Target, the 30S ribosomal protein S19e from Archaea: MHNWSKYNDGEFMKKSKTIIKAELLKKLRRRGNWGNSHTAFDDLPRGFPKDLRGSVKEIADELAKEGLLLDKPTGYGRHVSLNPQRKAEIDRIIEEALD
Starting binder, a nanobody: QVQLVESGGGLVQAGGSLRLSCTASGYLSRFRVLAWYRQAPGKERELVAAIFARRDTAYADSVKGRFTISRDNTKNTVSLQMDSLKPEDTAVYYCNAIRLGGVGPSSGGFWGQGTQVTVSS

Predicted complex (target, then binder):
């Protein structure tokens, strides 16, 4: 079943990315993944529909480049966490998209 | 397991209107994206309209101004009002609901079985 990643609708993709971004940040916040409490990058798509998992990873990369996620390379893979210095912005992103 | 049931399809003359409804067995407020897709014979399934958690909408260019998606969390439905129908709108229409950030085995996307819309000249 192919839905989101197969359809290149600019408006749909922009709004979908906004929702995915906020849900990813909310998932990490709920789990307490701040600063040194990191989690595996490859596990980030868990809990998202199969068709969206590539988008979750792409968005996570964008968030790391923006400094909202901290990158933690490890001997057994890439890990990430929420940047505690950006908590107010992370909270705002979640609230504006989901609340 | 969430079930989606579409209704409202049928045969209509060009220029006419139809209203599709999709009812979920669970709370629609848990779904971040609700959408209608369609698939004509020999063609790939395409997005028609979507409604997001904050009521933002998105439409395929081919249906803008003619179709309106809406949701009613009280009645647990998502609807597609289709006006000024054209023969090119003939397709099986599918309801799609996506729950993001959920827990347990029912997290993810769900599809209805589809409803036929046929627009005659």
């Amino acid at each position: 079943m192919h839905n989101w990643s197969k359809y290149n609708d600019g408006e749909f993709m922009k709004k979908s990315k906004t929702i995915i971004k906020a849900e990813l940040l909310k998932k990490l916040r709920r789990r307490g993944n701040w600063g040194n409490s990191h989690t595996a990058f490859d596990d980030l798509p868990r809990g998202f529909p199969k068709d969206l998992r590539g988008s979750v990873k792409e968005i996570a990369d964008e968030l790391a480049k923006e400094g909202l996620l901290l990158d933690k390379p490890t001997g057994y893979g890439r890990h990430v966490s929420l940047n505690p210095q950006r908590k107010a912005e992370i909270d705002r992103i979640i609230e504006e998209a989901l609340d | 397991q969430v079930q989606l049931v579409e209704s409202g399809g049928g045969l209509v003359q060009a220029g006419g209107s139809l209203r599709l409804s999709c009812t979920a067995s669970g709370y629609l407020s848990r779904f971040r994206v609700l959408a209608w897709y369609r698939q004509a014979p020999g063609k790939e399934r395409e997005l028609v309209a979507a409604i997001f958690a904050r009521r933002d909408t998105a439409y395929a260019d081919s249906v803008k101004g003619r179709f309106t998606i809406s949701r009613d969390n009280t009645k647990n439905t998502v609807s597609l009002q289709m006006d000024s129908l054209k023969p090119e709108d003939t397709a099986v229409y599918y309801c799609n609901a996506i729950r993001l950030g959920g827990v347990g085995p029912s997290s993810g996307g769900f599809w209805g079985q589809g409803t036929q819309v046929t627009v005659s000249s």

All structures and binding effects described here are computed, not measured. Residues are numbered sequentially along each chain, not by an antibody scheme.

The site on the target is mostly helical. One helix offers Trp4, Tyr7, Glu11, Phe12, Lys15, Ser16, Ile19 and Glu23, a mix of greasy and charged side chains. Beside it lie a loop with Phe48 and Pro49, and the chain's end, from Glu96 to Asp99. The binder's second loop (CDR2) covers Phe12, Lys15 and the chain's end, while its first and third loops (CDR1 and CDR3) reach Trp4, Glu23, Phe48 and Pro49. Each candidate below is compared with the working design, meaning the best so far.

### Arg32, Leu34 and Ala53

In CDR1, the binder's Arg32 packs against target Ile19, Glu23 and Leu98 and forms a salt bridge with Glu23, but it also sits near the like-charged Lys26. Leu34 has no steady target contact, and Ala53 in CDR2 only grazes Ala97. True or false: Arg32 to Asn, Leu34 to Val and Ala53 to Ile together favor binding?

True, by prediction, and the candidate becomes the working design. Asn32 keeps only Ile19, while Ile53 lightly touches Ala97 and Leu98. Elsewhere, Asp56 gains a salt bridge with Lys15. Relief from the Lys26 repulsion may help, but the three substitutions can't be separated.

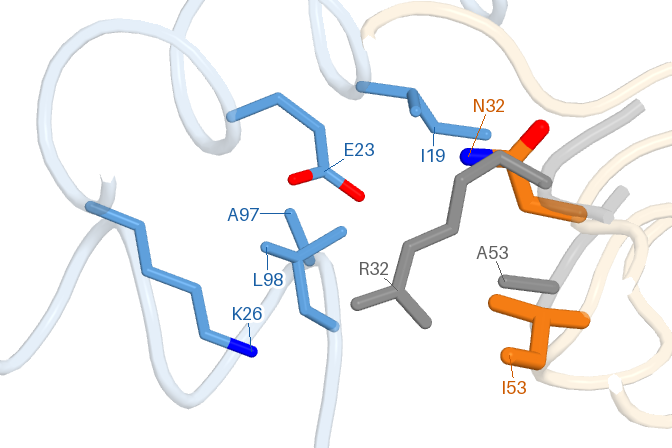
Arg32 to Asn and Ala53 to Ile, with the old side chains in gray, the new in orange, and target residues Ile19, Glu23, Lys26, Ala97 and Leu98 in blue. Throughout, dashed lines are the polar contacts of just the one model drawn; the text counts only contacts that most of the models share.

### Phe52, Arg99 and Ser107

Phe52 in CDR2 packs against Phe12, Lys15 and Ile19 of the target. In CDR3, Arg99 brushes Glu23 and Ser107 brushes Pro49. If we are deciding what to keep, should Phe52 to Arg, Arg99 to His and Ser107 to Arg bind worse than the working design?

Yes, far worse, according to the prediction, so the working design stays. The model finds no reliable placement for this candidate, leaving no new contacts to read. One likely factor is Arg52, which would put positive charge near Lys15 in place of a greasy ring.

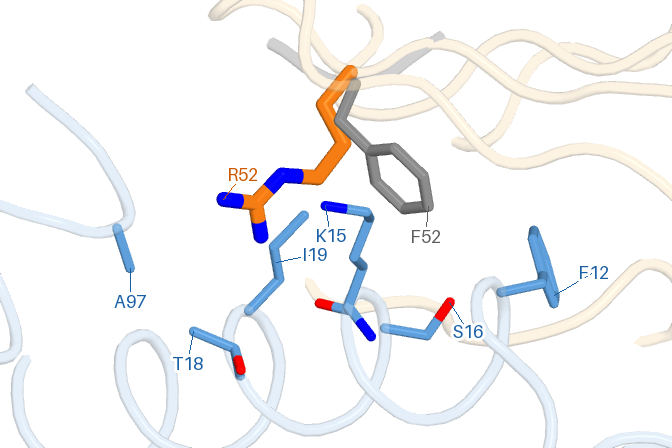
Phe52 to Arg laid onto the earlier design's pose, near target residues Phe12, Lys15, Ser16 and Ile19.

### Tyr59

Tyr59, in CDR2, makes only slight contact with the target's Glu11. Where would the Tyr59 to Trp candidate stand relative to the working design?

Far behind it, the model predicts, and the substitution is dropped. Again the computed complex has no dependable arrangement. The loss belongs to this one change, yet the old contact is too slight to explain it. Trp's extra bulk may be hard to fit here.

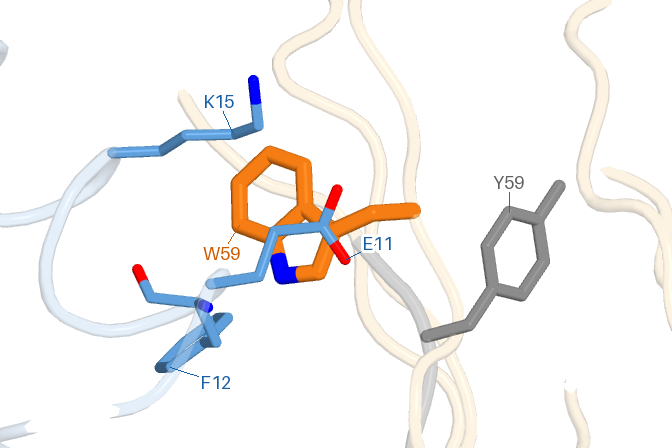
Tyr59 to Trp laid onto the earlier design's pose, near target residues Glu11, Phe12 and Lys15.

### Arg54 and Ile98

Arg54, in CDR2, reaches the chain's end: its side chain hydrogen-bonds to the backbone of Glu96 and Asp99 and packs against Glu96, Ala97 and Asp99. Ile98 in CDR3 packs on Trp4. Suppose Arg54 became Asp and Ile98 became Leu. What would happen to binding?

It would probably weaken, so neither change is carried forward. Asp54 turns to a salt bridge with Lys15, and Leu98 touches Leu52 as well as Trp4. The binder's Lys64 loses its salt bridge with Glu11. A negative side chain probably suits the acidic chain end poorly, though the pair was tested together.

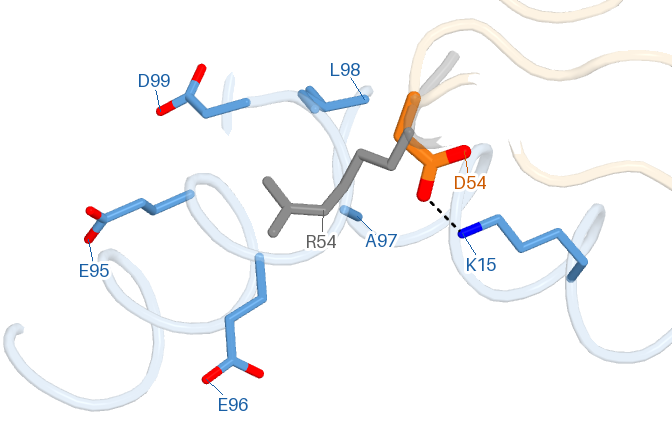
Arg54 to Asp, near target residues Lys15, Glu96, Ala97, Leu98 and Asp99.

### Tyr59 and Gly109

Tyr59 still only skims Glu11, and Gly109 in CDR3 has no steady contact. What is the net effect of changing Tyr59 to Pro and Gly109 to Arg?

A large net gain in predicted binding, and this candidate is the new working design. Arg109 forms a salt bridge with the target's Asp51, and Ile53 now packs on Leu98. Pro59 merely grazes Asp9, and the binder's Glu44 loses its salt bridge with Lys6. The new charge pairing is a plausible source of the gain, but Pro59 may share in it.

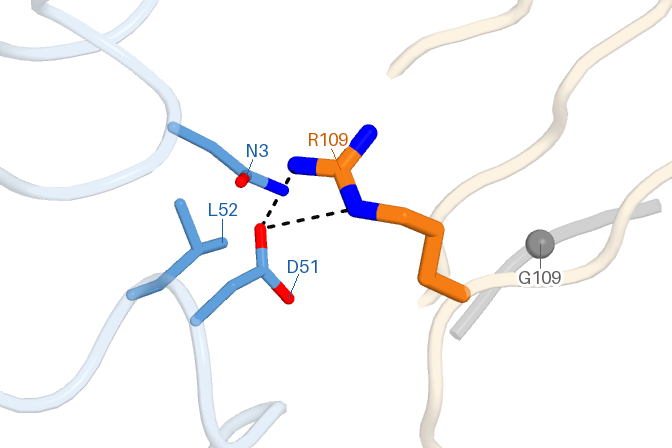
Gly109 to Arg, near target residues Asn3, Asp51 and Leu52.

### Phe52 and Leu100

Phe52 packs on Phe12, Lys15 and Ser16. Leu100, in CDR3, packs among Ile20, Glu23, Phe48 and Pro49. After Phe52 to Trp and Leu100 to Ser, how well should this binder bind?

Much less well than before, by prediction, and the working design is unchanged. The model cannot settle how the two proteins meet. Small, polar Ser would give up greasy contact at position 100, and Trp is bulkier than Phe, but the result doesn't divide the blame.

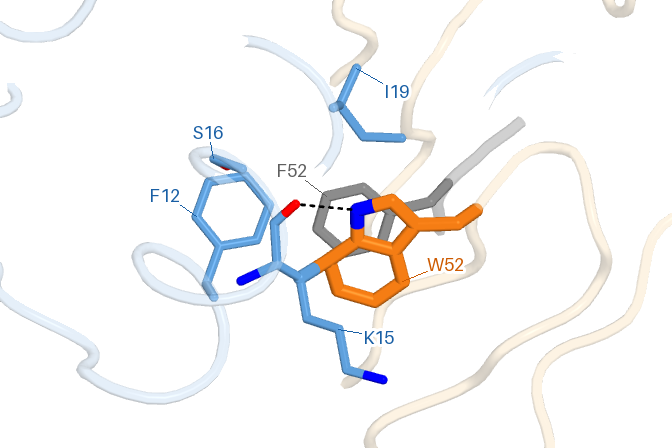
Phe52 to Trp, near target residues Phe12, Lys15, Ser16 and Ile19.

### Arg109

Arg109 holds its salt bridge with Asp51. True or false: replacing Arg109 with Tyr favors binding?

False; it is predicted to disfavor binding, and Arg109 stays. Tyr109 packs on Pro49 and Asp51 and hydrogen-bonds to Asp51, so contact is not lacking. What it lacks is a positive charge to pair with that acid, the likeliest reason for the loss.

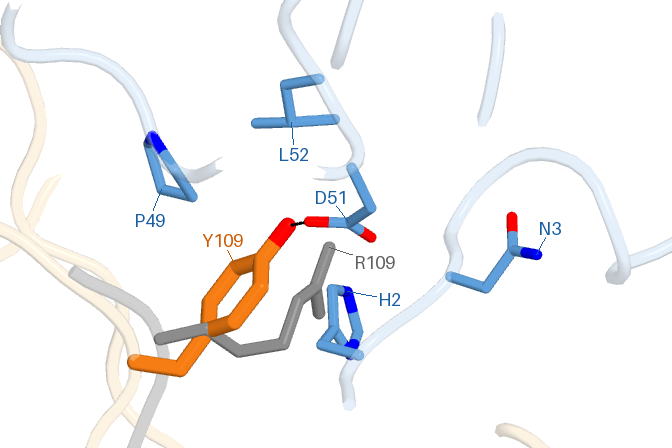
Arg109 to Tyr, near target residues Pro49, Asp51 and Leu52.

### Val33

Val33, in CDR1, lightly touches Phe12. Should the Val33 to Ile candidate bind worse than the working design?

No, it is predicted to bind better, and Ile33 is carried forward. The new side chain packs on Ser16. Ile is greasy like Val but slightly larger, which probably lets it fill more of the space there.

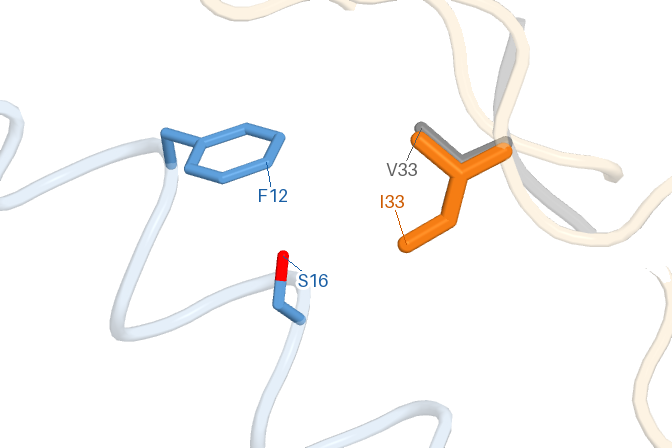
Val33 to Ile, near target residues Phe12 and Ser16.

### Asp56 and Ser107

Asp56, in CDR2, packs on Lys15 and forms a salt bridge with it. Ser107 grazes Gly47. Where does a candidate with Asp56 to Val and Ser107 to Val stand?

Far behind the working design in predicted binding, so both are set aside. Val107 packs on Gly47, but Val56 keeps only a backbone hydrogen bond to Lys15. The whole pose shifts, and Arg54 loses its bond to the backbone of Glu96. Losing the negative charge opposite Lys15 probably contributes.

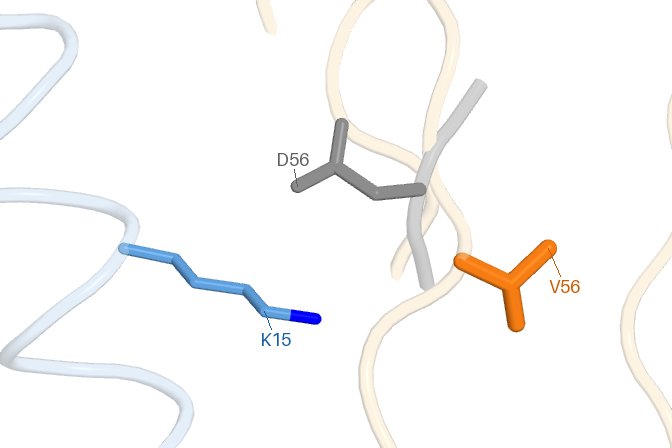
Asp56 to Val, near target residue Lys15.

### Asp56

The same salt bridge is in place in the working design. Suppose Asp56 alone were changed to Gln. What would happen to binding?

It would be expected to weaken, and Asp56 remains. Gln56 still packs on Lys15, and Phe52 even gains contact with Ser16. Gln is polar but uncharged, so the missing salt bridge is the likely cause.

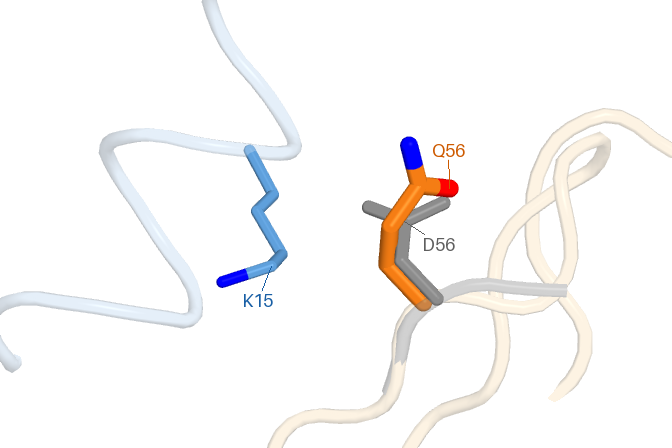
Asp56 to Gln, near target residue Lys15.

### Arg54 and Leu100

Arg54 grips the chain's end as before, and Leu100 packs on Ile20, Glu23, Phe48 and Pro49. What is the net effect of Arg54 to His with Leu100 to Phe?

A net loss in predicted binding, so the working design holds. Phe100 spreads further, adding Ile19 and Leu52. His54 keeps less: one hydrogen bond to the backbone of Ala97, and packing on that residue. The wider greasy contact apparently doesn't make up for what Arg54 gave, though the two effects aren't separated.

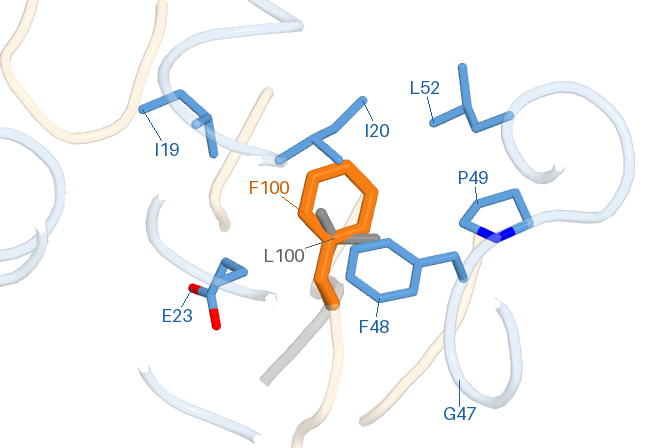
Leu100 to Phe, near target residues Ile19, Ile20, Glu23, Phe48, Pro49 and Leu52.

### Arg54, Asp56 and Arg109

These three carry the bonds to the chain's end, to Lys15 and to Asp51. After Arg54 to Phe, Asp56 to Gln and Arg109 to Ile, how well should the binder bind?

Far less well than before, the model predicts, and none is kept. Phe54 packs on Ala97, Leu98 and Asp99, Gln56 on Lys15, and Ile109 on Pro49 and Asp51. Contact survives, but three charged side chains are gone, and their polar pairings with them, which probably matters more.

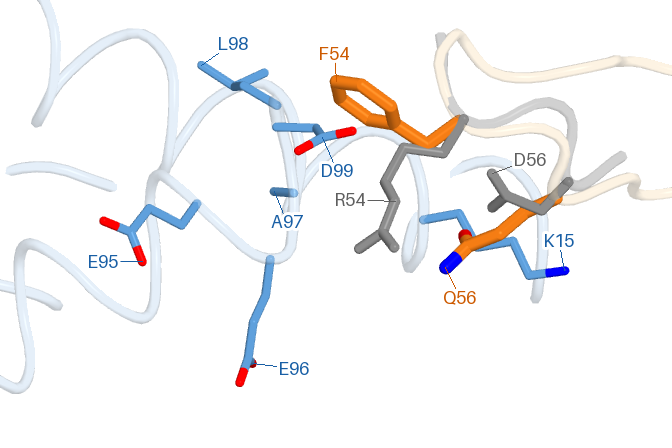
Arg54 to Phe and Asp56 to Gln, near target residues Lys15, Glu96, Ala97, Leu98 and Asp99.

### Ile53, Arg54 and Gly101

Ile53 packs on Leu98, Arg54 holds the chain's end, and Gly101 in CDR3 skims Glu23. True or false: Ile53 to Val, Arg54 to Pro and Gly101 to Ser together favor binding?

False; they are predicted to disfavor it strongly, and the working design stands. Val53 and Pro54 only brush the target, and Ser101 does no more than Gly101 did. Pro54 cannot replace Arg's side-chain hydrogen bonds, a probable part of the loss.

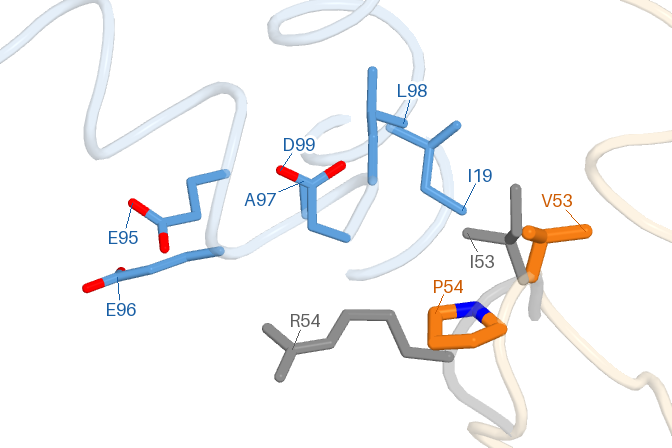
Arg54 to Pro and Ile53 to Val, near target residues Ile19, Glu96, Ala97, Leu98 and Asp99.

### Arg54

Here Arg54, with its hydrogen bonds to the backbone of Glu96 and Asp99, is the only residue altered. Should Arg54 to Ala bind worse than the working design?

Yes, worse, by prediction, so Arg54 is retained. Ala54 just touches Glu96 and Ala97. Its short, nonpolar side chain can neither form those hydrogen bonds nor pack as widely, which likely accounts for the drop.

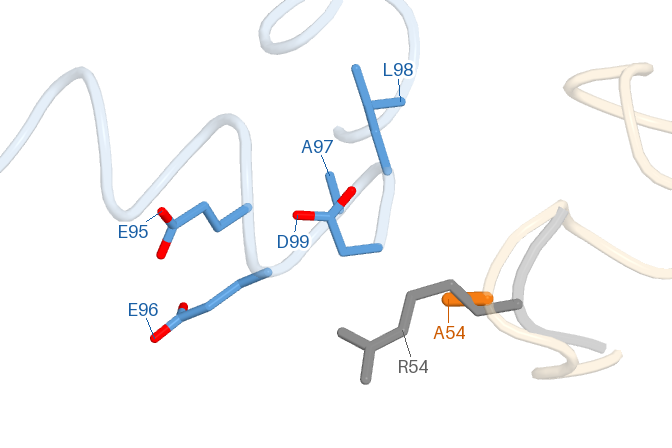
Arg54 to Ala, near target residues Glu96, Ala97, Leu98 and Asp99.

### Gly101 and Ser107

Gly101 skims Glu23, and Ser107 skims Gly47. Where would Gly101 to Asn with Ser107 to Lys stand?

Ahead of the working design, the model predicts, and it takes over that role. Asn101 hydrogen-bonds to Glu23, and Lys107 packs on Gly47. Both slight contacts become firmer, which may explain the gain, but the pair can't be split.

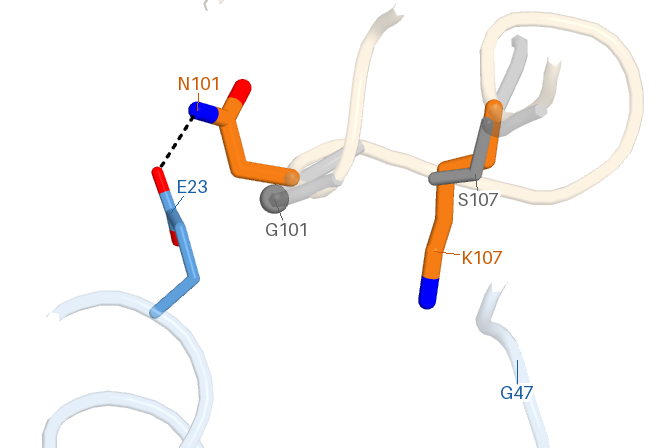
Gly101 to Asn and Ser107 to Lys, near target residues Glu23 and Gly47.

### Ile33, Leu100 and Arg109

Ile33 packs on Ser16, Leu100 sits among Ile20, Glu23, Phe48 and Pro49, and Arg109 pairs with Asp51. Suppose these became Ser, His and Lys, in that order. What would happen to binding?

It would probably weaken greatly, so the working design is unchanged. No trustworthy pose emerges. Two greasy side chains become polar, a likely factor, whereas Lys109 at least keeps its positive charge. The individual shares are unknown.

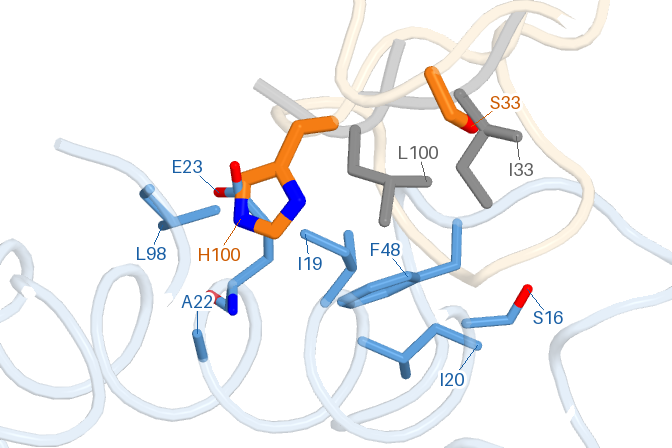
Leu100 to His and Ile33 to Ser laid onto the earlier design's pose, near target residues Ser16, Ile19, Ile20, Glu23 and Phe48.

### The design that remains

The overall best is the candidate that brought in Asn101 and Lys107, predicted to bind far better than the start.

Final binder: QVQLVESGGGLVQAGGSLRLSCTASGYLSRFNIVAWYRQAPGKERELVAAIFIRRDTAPADSVKGRFTISRDNTKNTVSLQMDSLKPEDTAVYYCNAIRLNGVGPSKGRFWGQGTQVTVSS

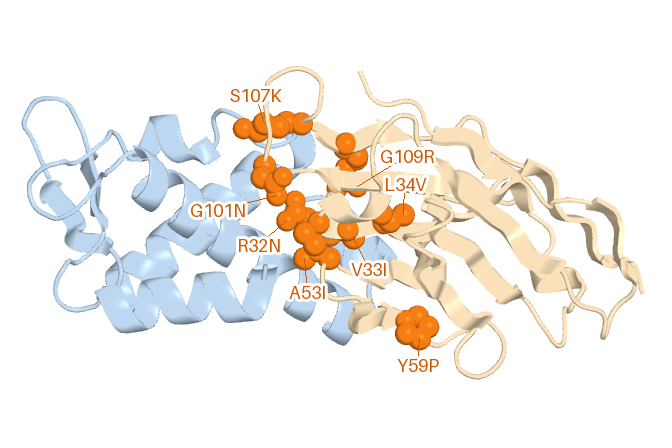
The whole final complex, with the target in pale blue, the binder in pale orange, and the side chains that differ from the start as orange spheres.

### What this target wants from a binder

The predictions favor charge matched to charge around a greasy center. Arg54 is the clearest case: Ala alone weakens predicted binding, and Asp, His, Phe and Pro all sit in losing candidates. The chain's end favors a long side chain that can hydrogen-bond to its backbone.

Opposite Lys15, position 56 favors the negative Asp; neutral Gln loses on its own, and Val loses in company. Facing Asp51, position 109 favors Arg over Tyr. Ile and Lys there appear only in losing groups, so they are less clearly judged.

For the greasy center, Phe52 and Leu100 are the safest choices, though every replacement tried at either came with other changes. Position 33 favors Ile over Val. Asn101 and Lys107 are worth keeping as a pair, as are Pro59 and Arg109, since neither pair was split in the winning candidates.

Avoid Trp at position 59, and don't count on added contact alone: Tyr109 and Phe100 both gained packing in candidates that were predicted to bind worse.